# Design review: a minibinder for a Sphingorhabdus Hpt domain

The surface covered by the binder was mostly helical, with an N-terminal loop along one edge, and it mixed aliphatic side chains with polar and charged ones. It belonged to an Hpt domain-containing protein from Sphingorhabdus sp. All structures and binding effects described here were computed, and none was measured.

Target sequence: MPNVLTTDKDVLLQAIKDHSEAEEHSSRADDVTDSKTQRSAQRLAERIPAYLENCSHNVTIMQEALDRADFEAVAILGHNLRGSGGAFGFQAITDFGAGLELASEDNDLEKARTLLRALSSYLKGIEIPA

Starting binder, 84 residues: MSERLIEITVDLYFEIEDEIIEILVDYGMEDVFNDDNVDNMVYGKALSYAKYYGLDDEEFEKIFNTLVDLLIPAYEKIKEELKQ

The two are predicted to dock like this:
């Protein structure tokens, strides 16, 4: 089933423009634009703990996948970490993700386990114990 | 939305769409890759692009909201096609 339809660029451009017009109409009804901007900054700061929790959960999933030698699962979750870590200000998470992808390509179980342990320890060092 | 933000949004949309197809089709990961993963992928990539282009919070939010609203239906369409 390799014939998955992708979005046509002209359709996408129109959809983006239509979405922007609809969003602007809704935003124009807002009485405080500065308040919306402040909520966006707060949401970014609030998403960091949830992001780090998701990273920790993904470490557990990848450890279980390695127990099954499921390197494809490790590669895709590592790729997700590689794609997102830098944006949240955690270059180390990006680097761990890239390392996990490489270890998966090599079917290198011990390297992948070592990287996951290091990533788990790194994530615990960021989190504040309750 | 400015022409600049539209071009950034288009580039990012196709990057994410290609990655979703790779995950679901090439790796067959539909049982573990869900809407939360799509949301997180869009969020992280949009933040990375915002840092690269120097976008402010309002510009970031516009790109993020646009991409989530367009890519969730695209993700669902891909899943539906895989049921065939």
């Amino acid at each position: 089933m390799p014939n998955v339809l992708t979005t046509d660029k002209d359709v996408l451009l129109q959809a983006i423009k239509d979405h922007s017009e609809a969003e602007e109409h809704s935003s124009r009804a807002d009485d405080v634009t500065d308040s919306k901007t402040q909520r966006s900054a707060q949401r970014l700061a609030e998403r960091i703990p949830a992001y780090l929790e998701n990273c920790s959960h993904n470490v557990t999933i990848m450890q279980e996948a390695l127990d099954r030698a499921d390197f494809e699962a490790v590669a895709i979750l590592g790729h997700n970490l590689r794609g997102s870590g830098g944006a949240f200000g955690f270059q180390a998470i990006t680097d761990f993700g890239a390392g996990l992808e490489l270890a998966s390509e090599d079917n290198d179980l011990e390297k992948a386990r070592t990287l996951l342990r290091a990533l788990s320890s790194y994530l615990k060092g960021i989190e504040i114990p309750a | 939305m400015s022409e600049r933000l539209i071009e950034i949004t288009v580039d990012l949309y196709f990057e994410i769409e290609d990655e979703i197809i790779e995950i679901l089709v090439d790796y067959g990961m539909e049982d573990v890759f869900n809407d939360d993963n799509v949301d997180n992928m869009v969020y992280g990539k949009a933040l990375s692009y915002a840092k690269y282009y120097g976008l402010d919070d309002e510009e970031f939010e516009k790109i993020f909201n646009t991409l989530v609203d367009l890519l969730i239906p695209a993700y669902e369409k891909i899943k539906e096609e895989l049921k065939q």

The starting design could not be placed on the target with confidence. A script chose the changes, and each trial was built on and compared with the best design so far, called the baseline.

## The N-terminal loop and the helical faces

In trial 1, the predicted outcome of F14Y for engagement of the target was an improvement. With phenylalanine at this site in the binder's first helix, there had been no reliable pose. The tyrosine lay against target K9 and L12 and hydrogen-bonded to the backbone of target T7 and K9. Its hydroxyl may have helped locate the helix beside the target's loop. F14Y was carried forward.

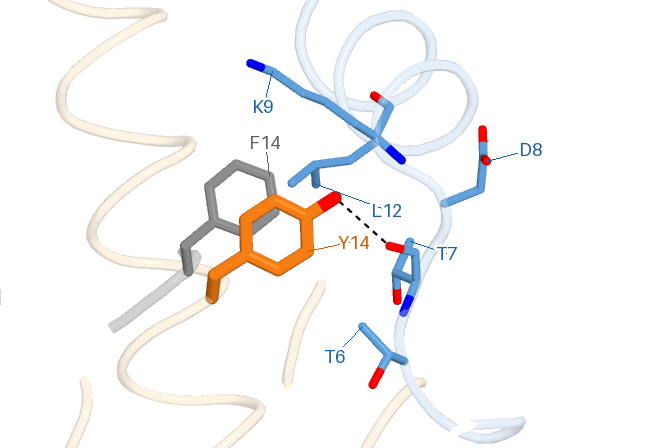
F14Y near target T7, K9 and L12, with the old side chain gray, the new one orange and target residues blue. Here and below, any dashes link polar atoms that lie close in one sampled model; some don't hold up in repeat predictions, and the text doesn't count them.

In trial 2, G44A/E61R lowered predicted affinity relative to the baseline, and the pose became uncertain. Binder G44, in the second helix, had grazed target G83 and A87, while E61, in the third, had grazed target S40 and R43. An added methyl group could have crowded the first site, or arginine could have been repelled by target R43. Neither change was kept.

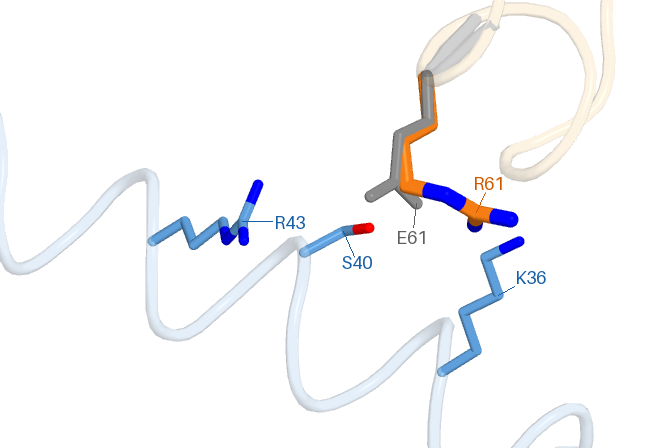
E61R near target K36, S40 and R43, with the variant laid onto the earlier pose.

In trial 3, V32S/D57E was predicted to undermine the interaction, and again no dependable pose emerged. Binder V32, in the loop after the first helix, had rested against target I61, whereas D57, in the third helix, had only brushed target T37. Replacing a hydrophobic contact with a small polar side chain was a plausible cost, although the longer acid at 57 could also have contributed. The baseline stood.

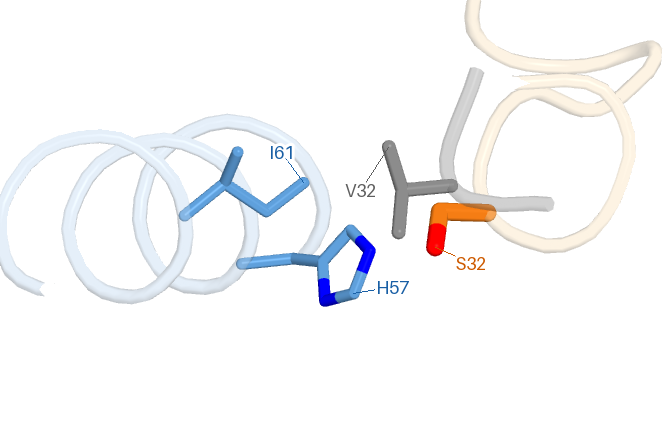
V32S near target H57 and I61, with the variant laid onto the earlier pose.

In trial 4, the E17D/E61Q substitutions reduced predicted affinity and left the binder without a settled placement. Binder E17, in the first helix, had lain along target T6 and T7, hydrogen-bonding to both the side chain and backbone of T7. The shorter aspartate may not have reached those partners, and glutamine at binder position 61 removed a negative charge near target R43. Both changes were dropped.

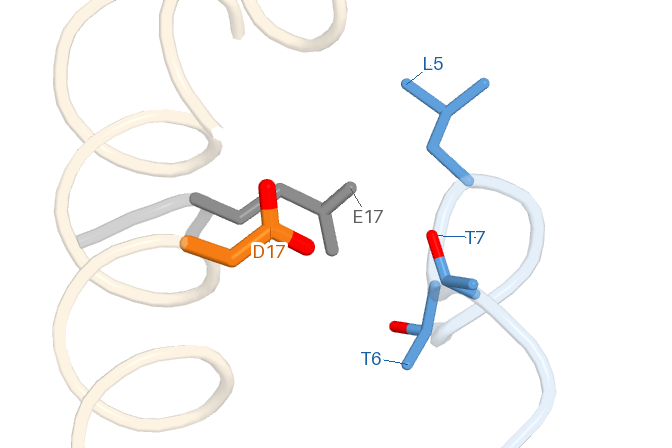
E17D beside target L5, T6 and T7.

## The patch around target I76

In trial 5, the predicted effect of M29K on binding was strongly favorable. Methionine in the binder's loop had contacted target A73. Lysine instead formed a salt bridge with target D70 and lay against E72 and I76. It probably suited this patch because its hydrocarbon stem could cover the isoleucine while its charged tip reached an acidic rim. Binder V32 also shifted from target I61 to A73 and L77, and binder I21 met target T6. M29K joined the baseline.

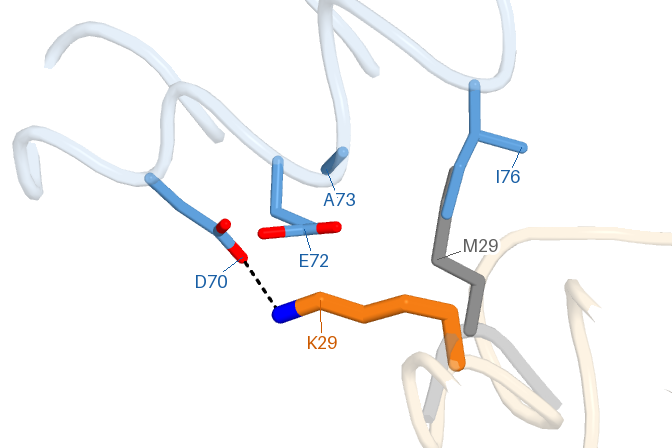
M29K among target D70, E72, A73 and I76, with the old binder laid onto the new pose.

In trial 6, the binder with F33W/D57A likely ranked below the baseline in predicted binding. Tryptophan in the loop touched the same target residues as phenylalanine, I76 and N80, so its bulk brought no new partner. Alanine at binder position 57 gave up the aspartate's hydrogen bond to target S40 and its contact with R39. Binder N37 also lost a hydrogen bond to target N80. The missing polar contacts may have explained the decline, and neither change was retained.

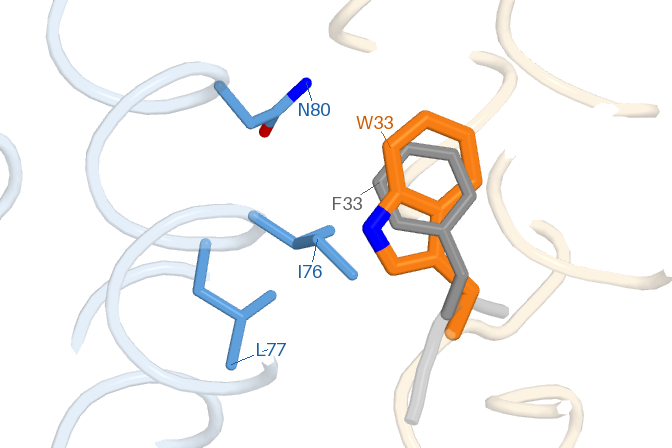
F33W beside target I76, L77 and N80.

## The first helix's footing and the edges of the site

In trial 7, the predicted outcome of Y14D/E17Q for engagement was a loss. Binder D14 scarcely reached target L12, and Q17 only skimmed target L5 and T6. The hydrogen bonds from both positions disappeared, as did the one from binder Y13 to target T7. A new salt bridge between binder D56 and target K36 evidently did not make up for loosening the first helix from the target's loop. The baseline was kept.

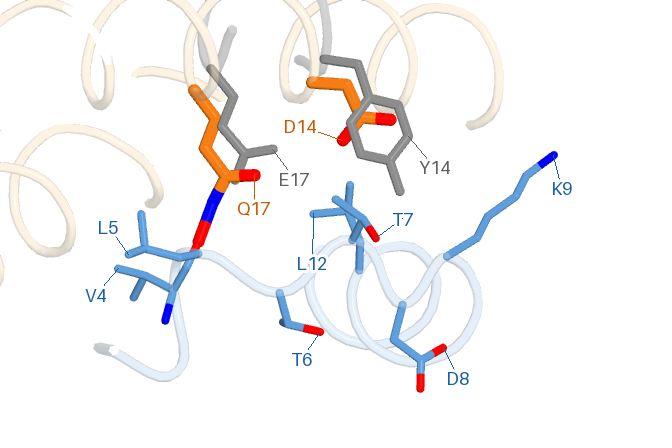
Y14D/E17Q along target V4 to K9 and L12.

In trial 8, D36N kept predicted affinity at about the baseline level. Aspartate and asparagine at this site in the binder's second helix both sat against target N54, suggesting that the contact did not need a charge. Binder E61 gained a hydrogen bond to target S40 with no evident benefit. The change was not adopted.

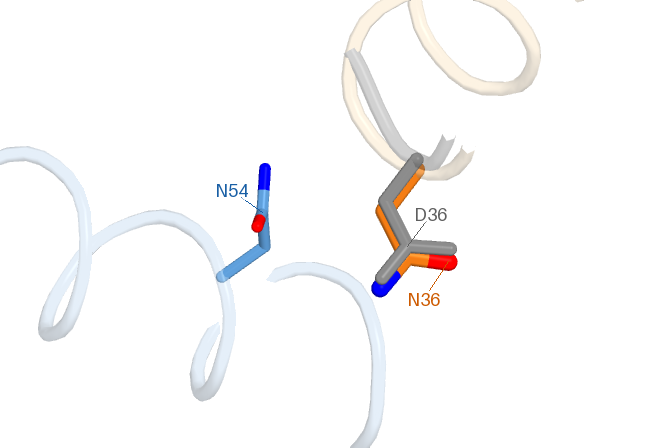
D36N beside target N54.

In trial 9, E81K was predicted to undermine the interaction. The glutamate, late in the binder's third helix, had been at the very edge of contact with target P2, while lysine settled against target L5. Binder I21 and V25 lost target V4, with I21 moving to L5, and binder N37 lost a hydrogen bond to target N80. These small rearrangements did not clearly explain the result. E81 stayed.

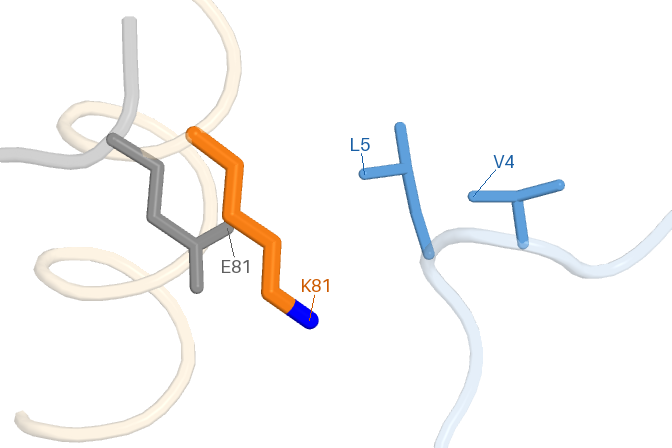
E81K near target V4 and L5.

## The acidic rim and the polar center

In trial 10, the Y27K/L47M substitutions enhanced predicted affinity. Lysine at the end of the binder's first helix kept the tyrosine's contacts with target E72 and I76. Methionine in the second helix kept the leucine's contact with target A87, which binder Y43 now also touched. A positive charge near E72 may have helped, but no salt bridge appeared and neither change was tested alone. The contacts lost in trial 9 were lost here too, so they were poor guides to the outcome. Both changes were carried forward.

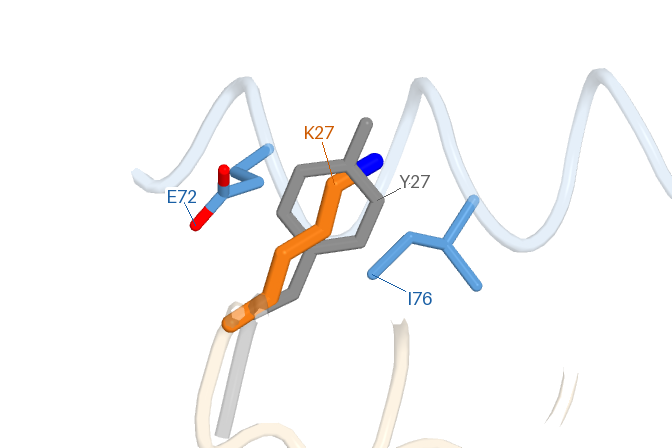
Y27K beside target E72 and I76.

In trial 11, the predicted effect of K29P/V32I on binding was strongly detrimental. Proline made no lasting contact with the target, giving up the lysine's salt bridge to target D70 and its contacts with E72 and I76. Isoleucine at binder position 32 reached target I61, A73 and I76, where valine had touched A73 and L77. The backbone hydrogen bond from binder N37 to target N80 also vanished. Given trial 5, removing the lysine was the likelier cause, perhaps compounded by proline constraining the loop. Both changes were discarded.

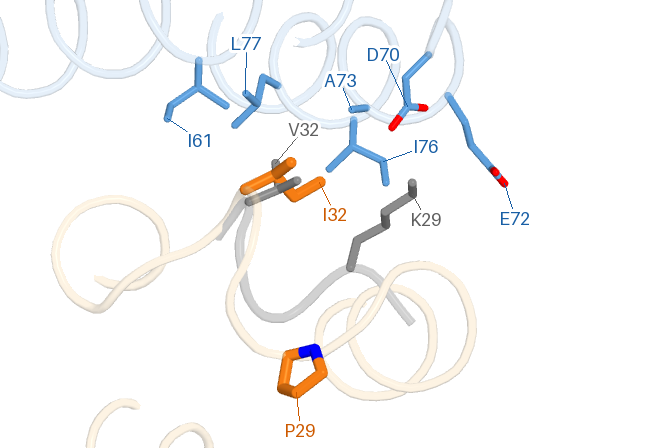
K29P/V32I among target I61, D70, E72, A73, I76 and L77.

In trial 12, the binder with E19N/N40D likely ranked above the baseline in predicted binding. Position 19, in the binder's first helix, went from a faint contact with target H79 to no steady contact. In the second helix, D40 stayed against target Y51 and added a hydrogen bond to target N54, whose amide could donate to a carboxylate. Binder I21 and V25 returned to target V4, and binder V32 exchanged target L77 for I61. The new bond was a plausible source of the gain, though E19N may have shared in it. Both changes entered the baseline.

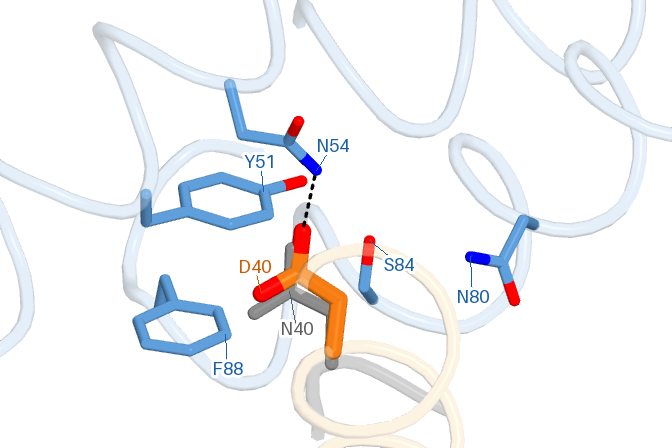
N40D near target Y51, N54, N80, S84 and F88.

## The basic helix and the loop contacts

In trial 13, the predicted outcome of M41T/E61N for engagement was a large loss. Binder E61 had by then formed a salt bridge with target R43, whereas the shorter, neutral asparagine touched only target S40. Threonine in the binder's second helix gained a hydrogen bond to target N80, which methionine had merely grazed, but binder F33 lost its contact with that residue. The broken salt bridge was a likely cost, consistent with trials 2 and 4, although position 61 was never changed alone. The baseline stood.

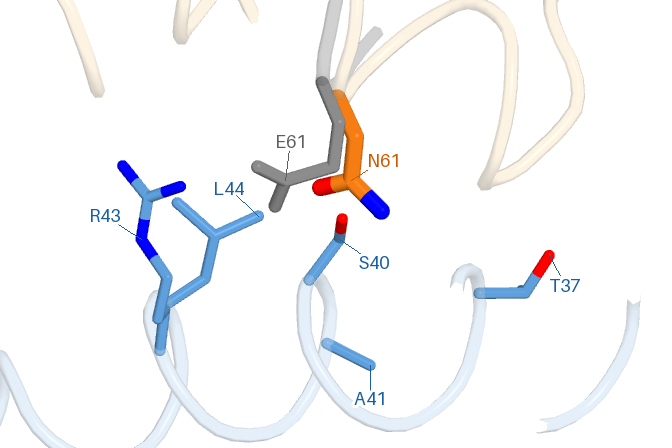
E61N near target T37, S40, A41, R43 and L44.

In trial 14, Y14F/E58Q left predicted affinity near the baseline. Phenylalanine still lay against target K9 and L12 but made no hydrogen bonds to the target's backbone. Glutamine in the binder's third helix touched target K36, as glutamate had. This qualified trial 1: with other contacts in place, the ring alone may have sufficed, unless E58Q offset a loss. Neither change was taken up.

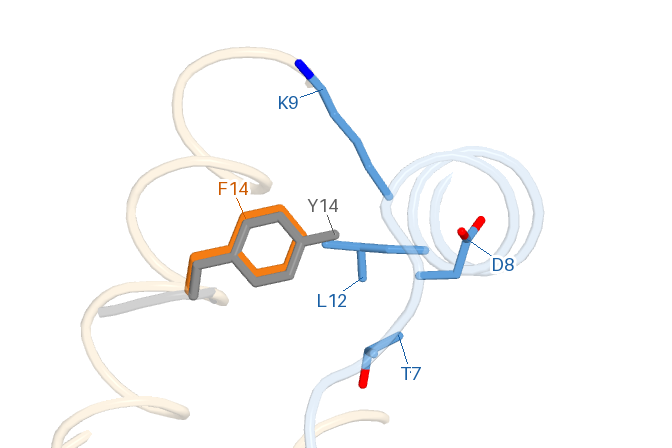
Y14F beside target T7, D8, K9 and L12.

In trial 15, N34K/E58W was predicted to undermine the interaction severely, and no trustworthy pose remained. Binder N34, in the loop, had lightly touched target N54 and H57, and binder E58 had rested against target K36. Since glutamine had appeared tolerable at 58, tryptophan's bulk was a likelier problem than the lost charge. The longer, charged residue at 34 could equally have been responsible. Both changes were dropped.

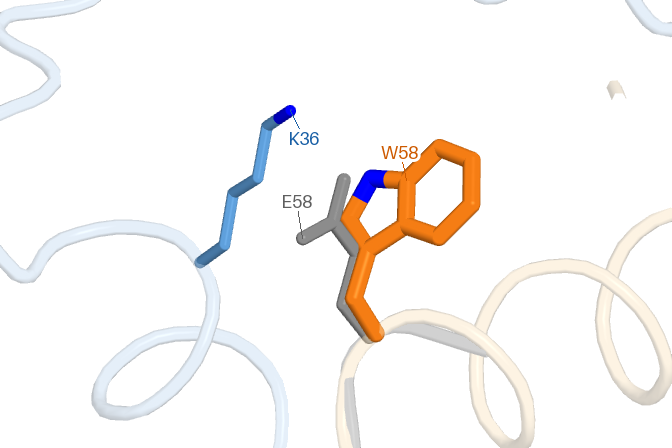
E58W near target K36, with the variant laid onto the earlier pose.

In trial 16, the I21L/K27N substitutions reduced predicted affinity. Leucine in the binder's first helix touched target V4, as isoleucine had. Asparagine at 27 hydrogen-bonded to target E72 but no longer reached I76, which both tyrosine and lysine had covered. Binder V32 and F33 picked up target L77, while V32 left I61. Lost reach and charge at 27 may have outweighed the new hydrogen bond, though I21L could not be excluded. The baseline was unchanged.

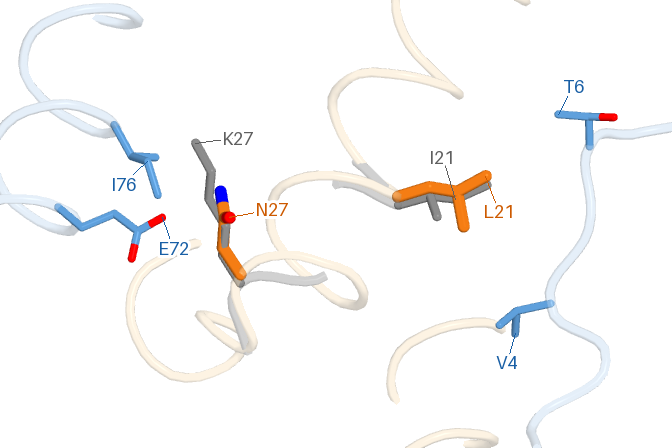
I21L/K27N with target V4, T6, E72 and I76.

## The assembled interface

The best design came from trial 12 and carried F14Y/E19N/Y27K/M29K/N40D/L47M. Its predicted binding was far better than that of the start, and its interface was modelled with confidence.

Final binder: MSERLIEITVDLYYEIEDNIIEILVDKGKEDVFNDDNVDDMVYGKAMSYAKYYGLDDEEFEKIFNTLVDLLIPAYEKIKEELKQ

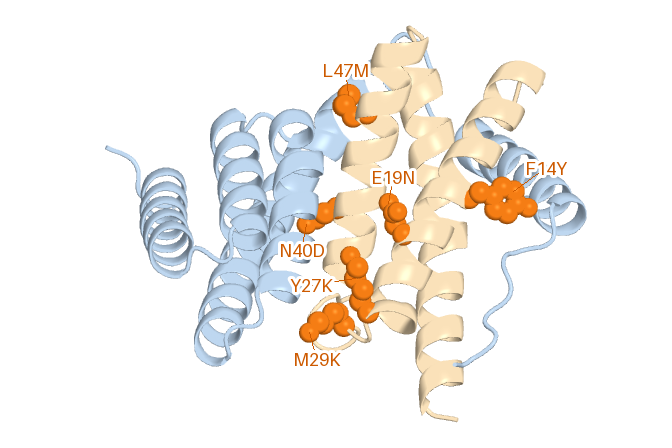
The whole final complex, with the target pale blue, the binder pale orange and side chains that differ from the start as orange spheres.

The predictions most clearly favored lysine at binder position 29, pairing with target D70 and lying over I76. Beside it, they favored a long side chain at 27 and hydrophobic residues at 32 and 33. At the target's N-terminal loop, they favored an aromatic ring at binder position 14 against target K9 and L12, with tyrosine helpful early, and glutamate at 17 to hydrogen-bond with target T7.

On evidence from paired changes, they also favored aspartate at binder position 40 facing target N54, and glutamate at 61 facing target R43. Binder Y13, N37, Y43, T66 and D69 made further modelled contacts but were never varied.

The changes to avoid, mostly judged in pairs, were proline at binder position 29, serine at 32, shortening or neutralizing the acids at 17 and 61, lysine at 81, and lysine at 34 combined with tryptophan at 58. Overall, the predictions favored side chains long enough to cover the target's hydrophobic spots and still reach a complementary charge or hydrogen-bond partner.